The target is a carrier domain-containing protein from Gemmatimonadota, possibly a single domain of the full protein: MSGAHVVLSRAALLSELLAWLNQRFAPDGPSIRADTPLFASGLLDSLRILELIAWTERAIGREIPDAAIRMDNFATPARIAELFATEDRHALR

The starting binder is a nanobody, numbered here sequentially along its chain rather than by an antibody scheme: QVQLQESGGGLVQAGGSLRLSCAASGNIHIIRLVGWYRQAPGKEREFVAAIYRRTFTIYADSVKGRFTISRDNAKNTVYLQMNSLKPEDTAVYYCASGFGDYWGQGTQVTVSS

This is the structural model for those sequences.
Amino acid sequence: MSGAHVVLSRAALLSELLAWLNQRFAPDGPSIRADTPLFASGLLDSLRILELIAWTERAIGREIPDAAIRMDNFATPARIAELFATEDRHALR
Amino acid sequence: QVQLQESGGGLVQAGGSLRLSCAASGNIHIIRLVGWYRQAPGKEREFVAAIYRRTFTIYADSVKGRFTISRDNAKNTVYLQMNSLKPEDTAVYYCASGFGDYWGQGTQVTVSS
């Protein structure tokens, strides 16, 4: 089930992303939420987008297409999860 | 694991050029992200430039237009081409990977006026 391809629902990707962001960038407690503006709020500086892309690709087990690598697609944790998760629309019967 | 080795530092006159190299080995997913940082005496280490995969690059404002980061995947080596050097660029330059978890030993760049 967990081979080279990682299949994450939106909720699972969002949960893992929030845990990672809070561990790395919120040392005083988990202040980063699904709708927290990551760059517009000044929480992450612009060099951190490369880290965020790299983390996201490892979490989803695939490369993000070049056309999808834009600042607005990484603006909030919810947006990242919405755009890059594999939706489990065909859950096992 | 990851190992990083810088080379190419030295003494150069203002207006000159140097090319730094960072030879990387180890976990391929970690060495896809390589950054250059620098630290001048008495100052905090600061970001210079980074490259992810083949083409995604970011530069500090202070070096845009003067420095170019690039990668040779066949040699697993990242380069920092530094043109139009200024005395303010004098620092120890470090390459780093793994989001700052892996660092080289540093190479000195000295720009004389």

The site is largely helical. It has a hydrophobic patch formed by the target's Leu47, Leu50, Ile53 and Ala54, with Glu51 alongside and the acidic Glu57, Glu63 and Asp66 along one edge. Every structure and every binding outcome described here is computed, not measured.

The nanobody starts out relying heavily on CDR2. Its Tyr52 lies on the hydrophobic patch and hydrogen bonds to the target's Glu57, Arg53 forms salt bridges along the acidic edge, Phe56 touches Asp66 and Ile69, and Ile58 covers Leu47 and Leu50. From CDR1, Arg32 pairs with the target's Glu63 and Leu33 meets Leu50. The framework's Phe47 rests on Leu47, and Phe99 of CDR3 sits against Glu51 and Ala54. Each new design is made from the best one so far, which we call the parent.

The first design combines L33I in CDR1 with F99D in CDR3, and its predicted affinity stands below the parent's. In the parent, the binder's Leu33 touches the target's Leu50, while Phe99 covers Glu51 and Ala54. The variant has no dependable binding pose, so its contacts cannot be read. Aspartate would replace a nonpolar ring with a negative charge beside Glu51, a plausible source of trouble, although the differently branched isoleucine could also contribute.

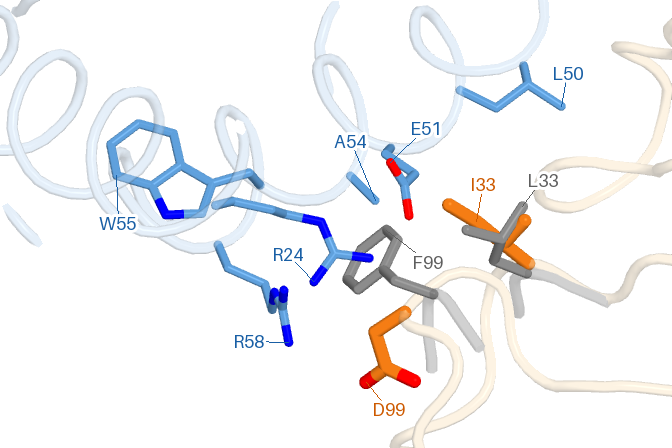
F99D and L33I, laid onto the parent's pose near the target's Leu50, Glu51 and Ala54, with old side chains in gray, new ones in orange and target residues in blue. The close-ups each come from a single predicted structure, whose polar contacts are dashed; some don't hold up in repeat predictions, and the text doesn't count them.

Next come L33Y and R54S, which together appear to boost binding in the model. The binder's Tyr33 rests on the target's Leu50 as the leucine did, offering it a broader, aromatic surface. Position 54 in CDR2 has no lasting contact as either arginine or serine. The contacts therefore do little to explain the gain, and neither substitution can claim it alone. This design becomes the parent.

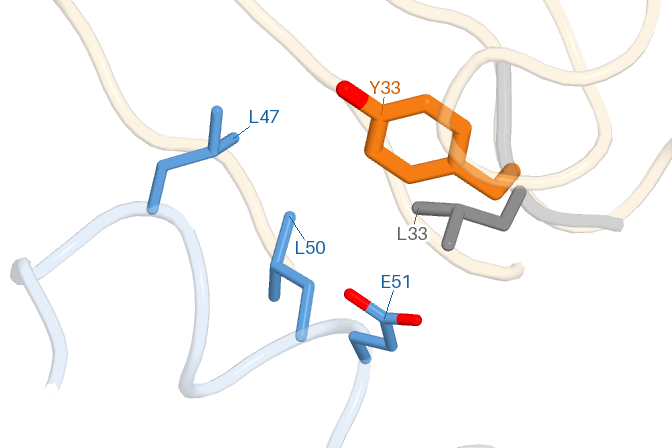
L33Y beside the target's Leu47, Leu50 and Glu51.

With V34M in CDR1, the modelled complex seems just as tightly bound. Neither valine nor the longer methionine makes steady contact with the target, which fits a neutral result. Elsewhere, the binder's Arg53 picks up some packing against the target's Glu57, with no evident benefit. The parent keeps its valine.

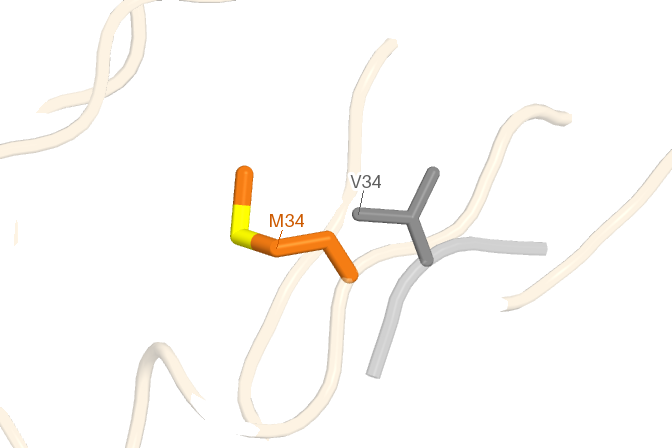
V34M, with no target residue near enough to be drawn.

I58A, in CDR2, seems to enhance predicted affinity. The binder's Ile58 lies against the target's Leu47 and Leu50, whereas the small alanine touches Ser46 and Leu47. Other residues shift too: the binder's Phe56 gains Leu50, Arg53 packs against Glu57, and Phe99 loses a contact it had with Leu50.

Trimming a hydrophobic side chain often costs binding, but here the isoleucine may be too bulky to let the loop settle against the helix. Because this substitution comes alone, the gain can be assigned to it, and Ala58 is carried forward.

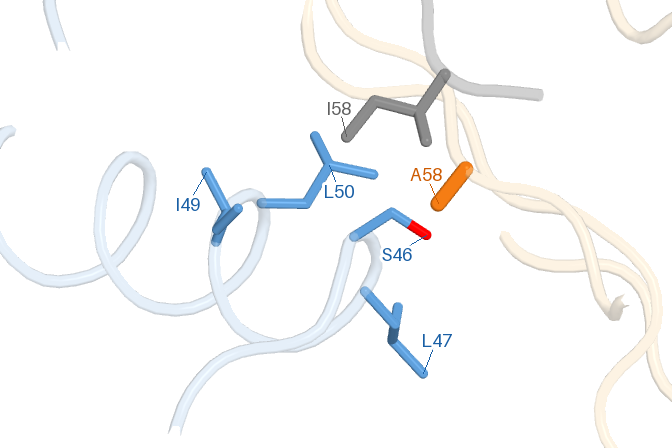
I58A next to the target's Ser46, Leu47 and Leu50.

Given Y33R and F99W, the nanobody is predicted to bind far less readily. The parent's Tyr33, now resting on the target's Leu47, and its Phe99, on Glu51 and Ala54, both supply aromatic packing. With the two replaced, no convincing pose emerges. Arginine brings a charge to a leucine surface, and tryptophan may be too large for the space that phenylalanine fills. Either could be responsible.

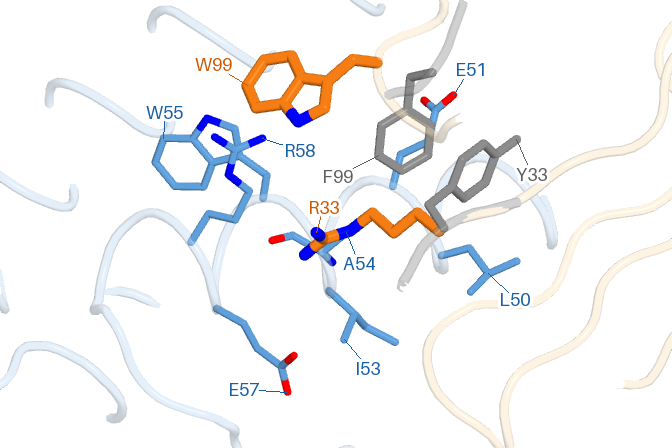
F99W and Y33R, laid onto the parent's pose near the target's Leu50, Glu51, Ala54 and Trp55.

After I30G and F99D, computed affinity falls far below the parent's. The binder's Ile30, in CDR1, only grazes the target's Arg58, so glycine removes little direct contact, though it could make the loop floppier. Asp99 again takes away the ring that covers Glu51 and Ala54, and again the nanobody cannot be placed with confidence.

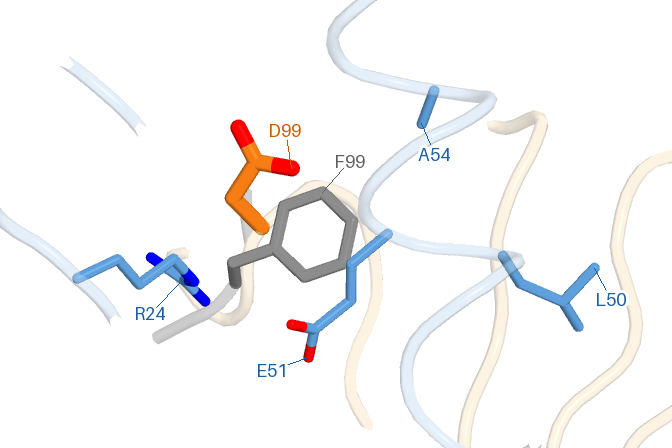
F99D near the target's Arg24, Leu50, Glu51 and Ala54.

Pairing H29S with F99D appears to compromise binding severely in the prediction. The binder's His29 has no steady contact to lose, yet this variant also lacks a reliable pose. F99D has now accompanied three different CDR1 substitutions, with a loss each time. It is never tested alone, but the simplest inference is that a small acidic side chain is a poor match for the surface around the target's Glu51 and Ala54.

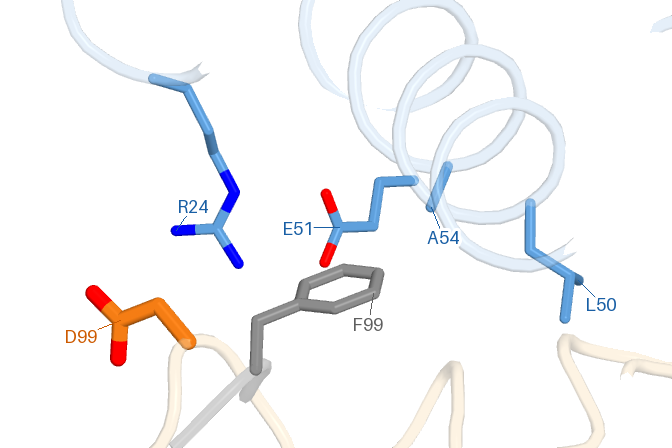
F99D, laid onto the parent's pose among the target's Arg24, Leu50, Glu51 and Ala54.

With Y52W and Y59T, both in CDR2, the predicted complex seems much more loosely bound. The parent's Tyr52 spreads its ring over the target's Leu50, Ile53, Ala54 and Glu57 and hydrogen bonds to that glutamate, while Tyr59 merely brushes Ser46. The variant's placement is too uncertain to interpret. Position 52 has much more to lose, and tryptophan both changes the ring's shape and removes the hydroxyl, so it is the likelier culprit.

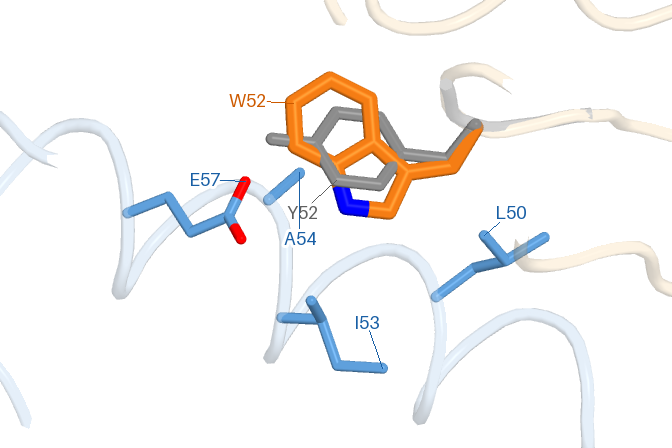
Y52W, laid onto the parent's pose by the target's Leu50, Ile53, Ala54 and Glu57.

I30E seems to leave modelled affinity intact. Where the binder's isoleucine hardly reaches the target's Arg58, glutamate forms a salt bridge with it. That looks attractive, but an exposed ion pair competes with water and restricts flexible side chains, which may be why it brings no net gain. The substitution is not kept.

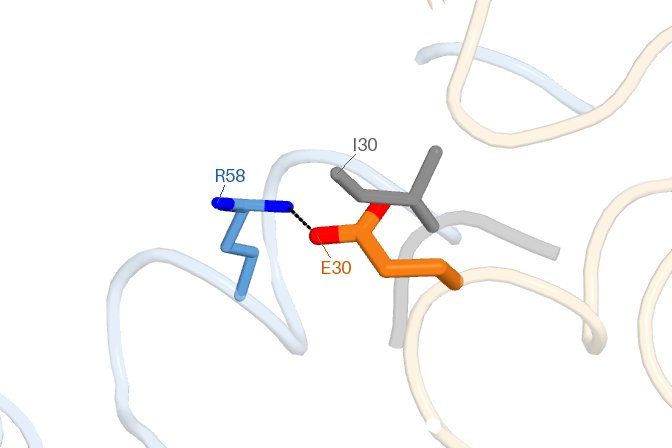
I30E and the target's Arg58.

Carrying Y52S and F99L, the nanobody is expected to bind the target much less readily. Serine is too short to reproduce either Tyr52's cover of the hydrophobic patch or its reach to the target's Glu57. Leucine keeps position 99 nonpolar but lacks the flat face that phenylalanine presents to Glu51 and Ala54. No trustworthy pose remains, and the loss cannot be divided between the two substitutions.

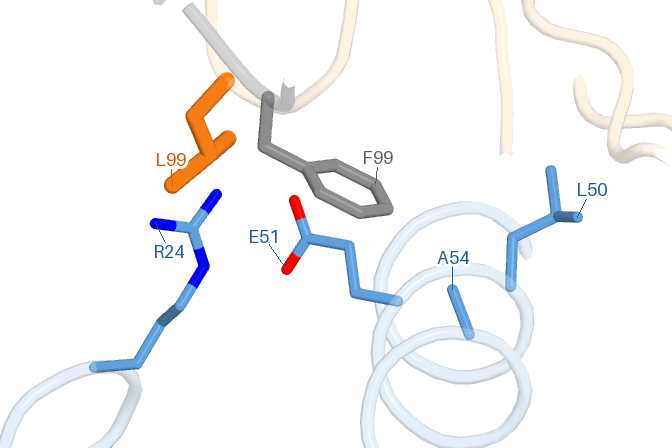
F99L, laid onto the parent's pose near the target's Arg24, Leu50, Glu51 and Ala54.

Predicted affinity after T57Y and F99Y stands far below that of the parent. The binder's Thr57, in CDR2, makes only glancing contact with the target's Leu50, and a tyrosine there adds considerable bulk. At position 99, the ring that lies on Glu51 and Ala54 gains just a hydroxyl. Crowding in CDR2 or a poorly accommodated polar tip in CDR3 could explain the result, but the model settles on no clear pose that would tell us which.

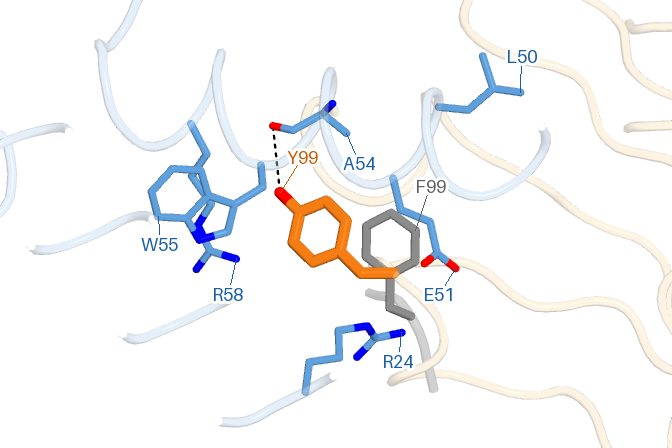
F99Y with the target's Arg24, Glu51, Ala54 and Trp55 nearby.

T55N and F56Y, neighbors in CDR2, appear to weaken computed binding sharply. The parent's Thr55 is at the fringe of the target's Asp66, while Phe56 lies against Leu50 and Ile69. Both substitutions look conservative, yet the variant has no well-defined pose. A hydroxyl pushed among nonpolar side chains would be costly without a hydrogen-bond partner, though asparagine might also alter the loop's shape.

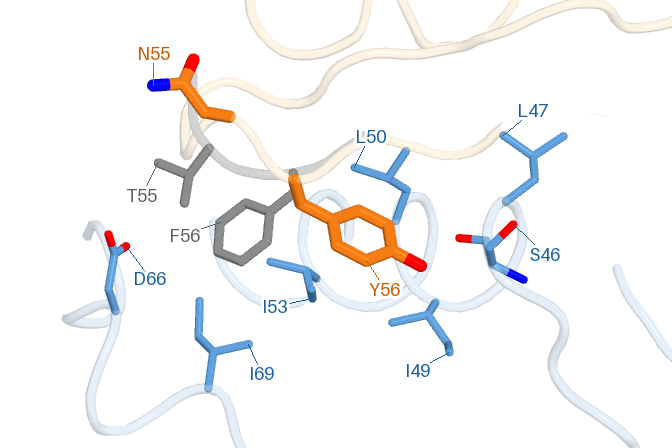
F56Y and T55N, laid onto the parent's pose near the target's Leu50, Ile53, Asp66 and Ile69.

With R32Y and Y33L in CDR1, the complex seems more tightly bound in the model. The binder's Arg32 forms salt bridges with the target's Glu57 and Glu63 in the parent, and Tyr32 replaces these with a hydrogen bond to Glu63. Position 33 returns to its original leucine, which now meets Glu51 where the tyrosine met Leu47. The binder's Ala58 also loses touch with Leu47.

Giving up salt bridges can evidently be part of an improvement. Perhaps the binder's Arg53 already serves the acidic edge well enough that a neutral hydrogen-bond donor suits position 32, but the two substitutions share the credit. Both pass into the new parent.

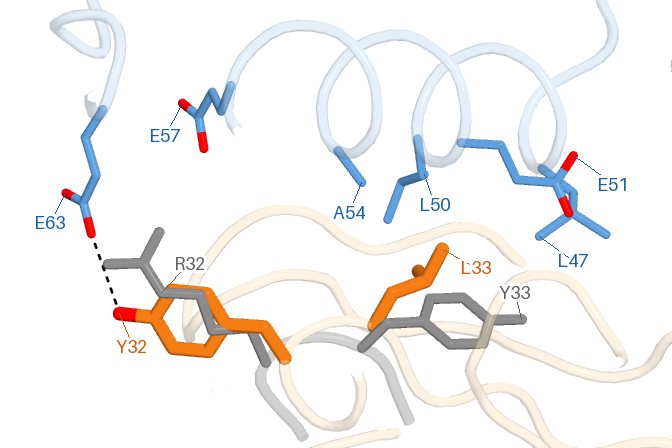
Y33L and R32Y, with the target's Leu47, Glu51, Glu57 and Glu63 among the residues shown.

Y52I seems to diminish predicted affinity. Isoleucine keeps the tyrosine's contacts with the target's Leu50 and Ile53, but loses Ala54, Glu57 and the hydrogen bond. The binder's Tyr32 takes over, touching Ala54 and hydrogen bonding to Glu57, and Phe56 gains Asp66, but these do not make up the difference. This isolated substitution suggests that hydrophobicity is not enough at position 52, where tyrosine offers both a ring and a well-placed hydroxyl. Tyr52 stays.

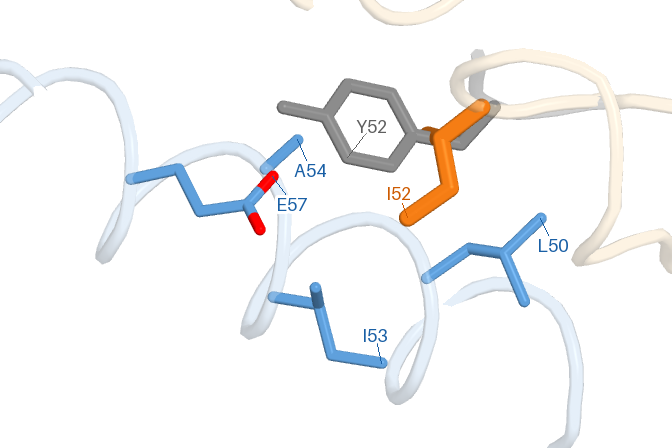
Y52I against the target's Leu50, Ile53, Ala54 and Glu57.

With T55S and F99V, the nanobody is predicted to bind less readily. In the current parent, Phe99 nestles among the target's Trp20, Arg24, Glu51, Ala54 and Trp55, and its backbone hydrogen bonds to Arg24. Valine retains only the Glu51 contact, and the binder's Phe56 also slips off Leu50. Ser55 skims the target's Asp66 just as threonine does. The contacts thus point to position 99, where valine seems too small to fill the space, and the parent is unchanged.

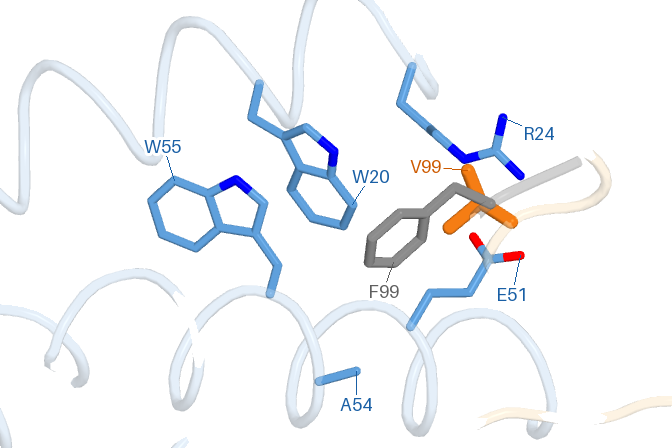
F99V among the target's Trp20, Arg24, Glu51, Ala54 and Trp55.

After Y59R, modelled affinity is level with the parent's. Tyrosine and arginine alike make only marginal contact with the target's Ser46, so this position seems to matter little to the interface. That tolerance also supports suspecting Y52W in the earlier pairing with Y59T. The arginine is not carried forward.

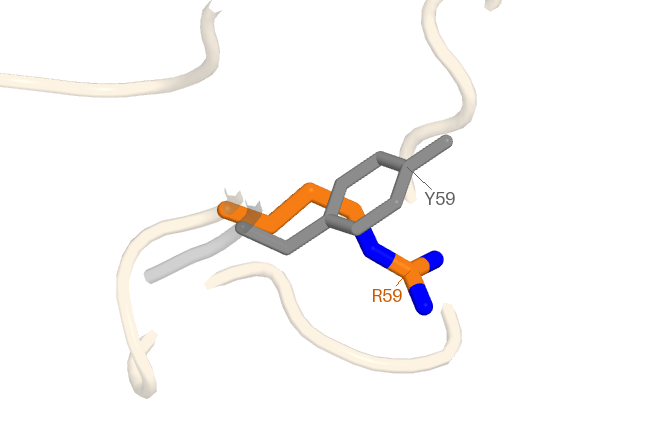
Y59R, with no target residue close enough to appear.

The best design overall is the one produced by R32Y and Y33L: QVQLQESGGGLVQAGGSLRLSCAASGNIHIIYLVGWYRQAPGKEREFVAAIYRSTFTAYADSVKGRFTISRDNAKNTVYLQMNSLKPEDTAVYYCASGFGDYWGQGTQVTVSS

It differs from the start by R32Y, R54S and I58A, with Leu33 restored. Its predicted binding is far better than the starting nanobody's, although the modelled interface is only moderately certain.

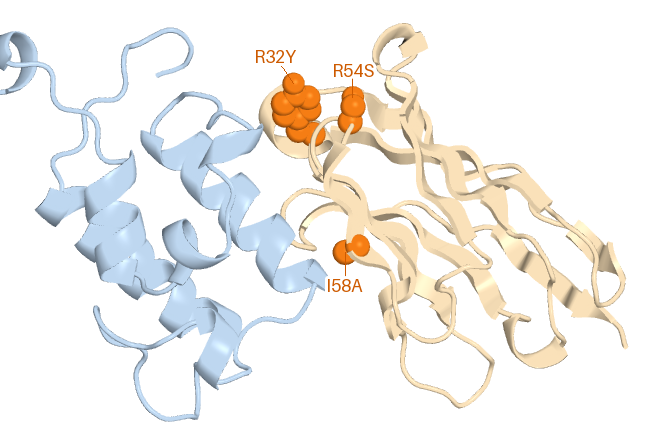
The whole final complex, with the target in pale blue, the binder in pale orange and the side chains that differ from the start as orange spheres.

For this target, the predictions favor aromatic side chains on the helical surface and polar partners along its acidic edge. The binder's position 52 does best as tyrosine, covering the target's Leu50, Ile53 and Ala54 while hydrogen bonding to Glu57. Position 99 does best as phenylalanine, among Trp20, Arg24, Glu51, Ala54 and Trp55. Every design replacing it fares worse, though always with a second substitution present. The binder's Phe56 covers Leu50 and Ile69, Phe47 covers Leu47, and position 58 prefers a small alanine beside Ser46 and Leu50.

On the acidic edge, the favored arrangement has the binder's Arg53, never varied here, pairing with the target's Glu57, Glu63 and Asp66. Tyr32 hydrogen bonds to Glu63, with Leu33 next to it resting on Glu51. The predictions argue against acid at position 99, against shrinking or enlarging the rings at 52 and 99, and, more tentatively, against adding hydroxyls to Phe56 or Phe99. They offer little reward for the changes tried singly at positions 30, 34 and 59, even when one creates a new salt bridge.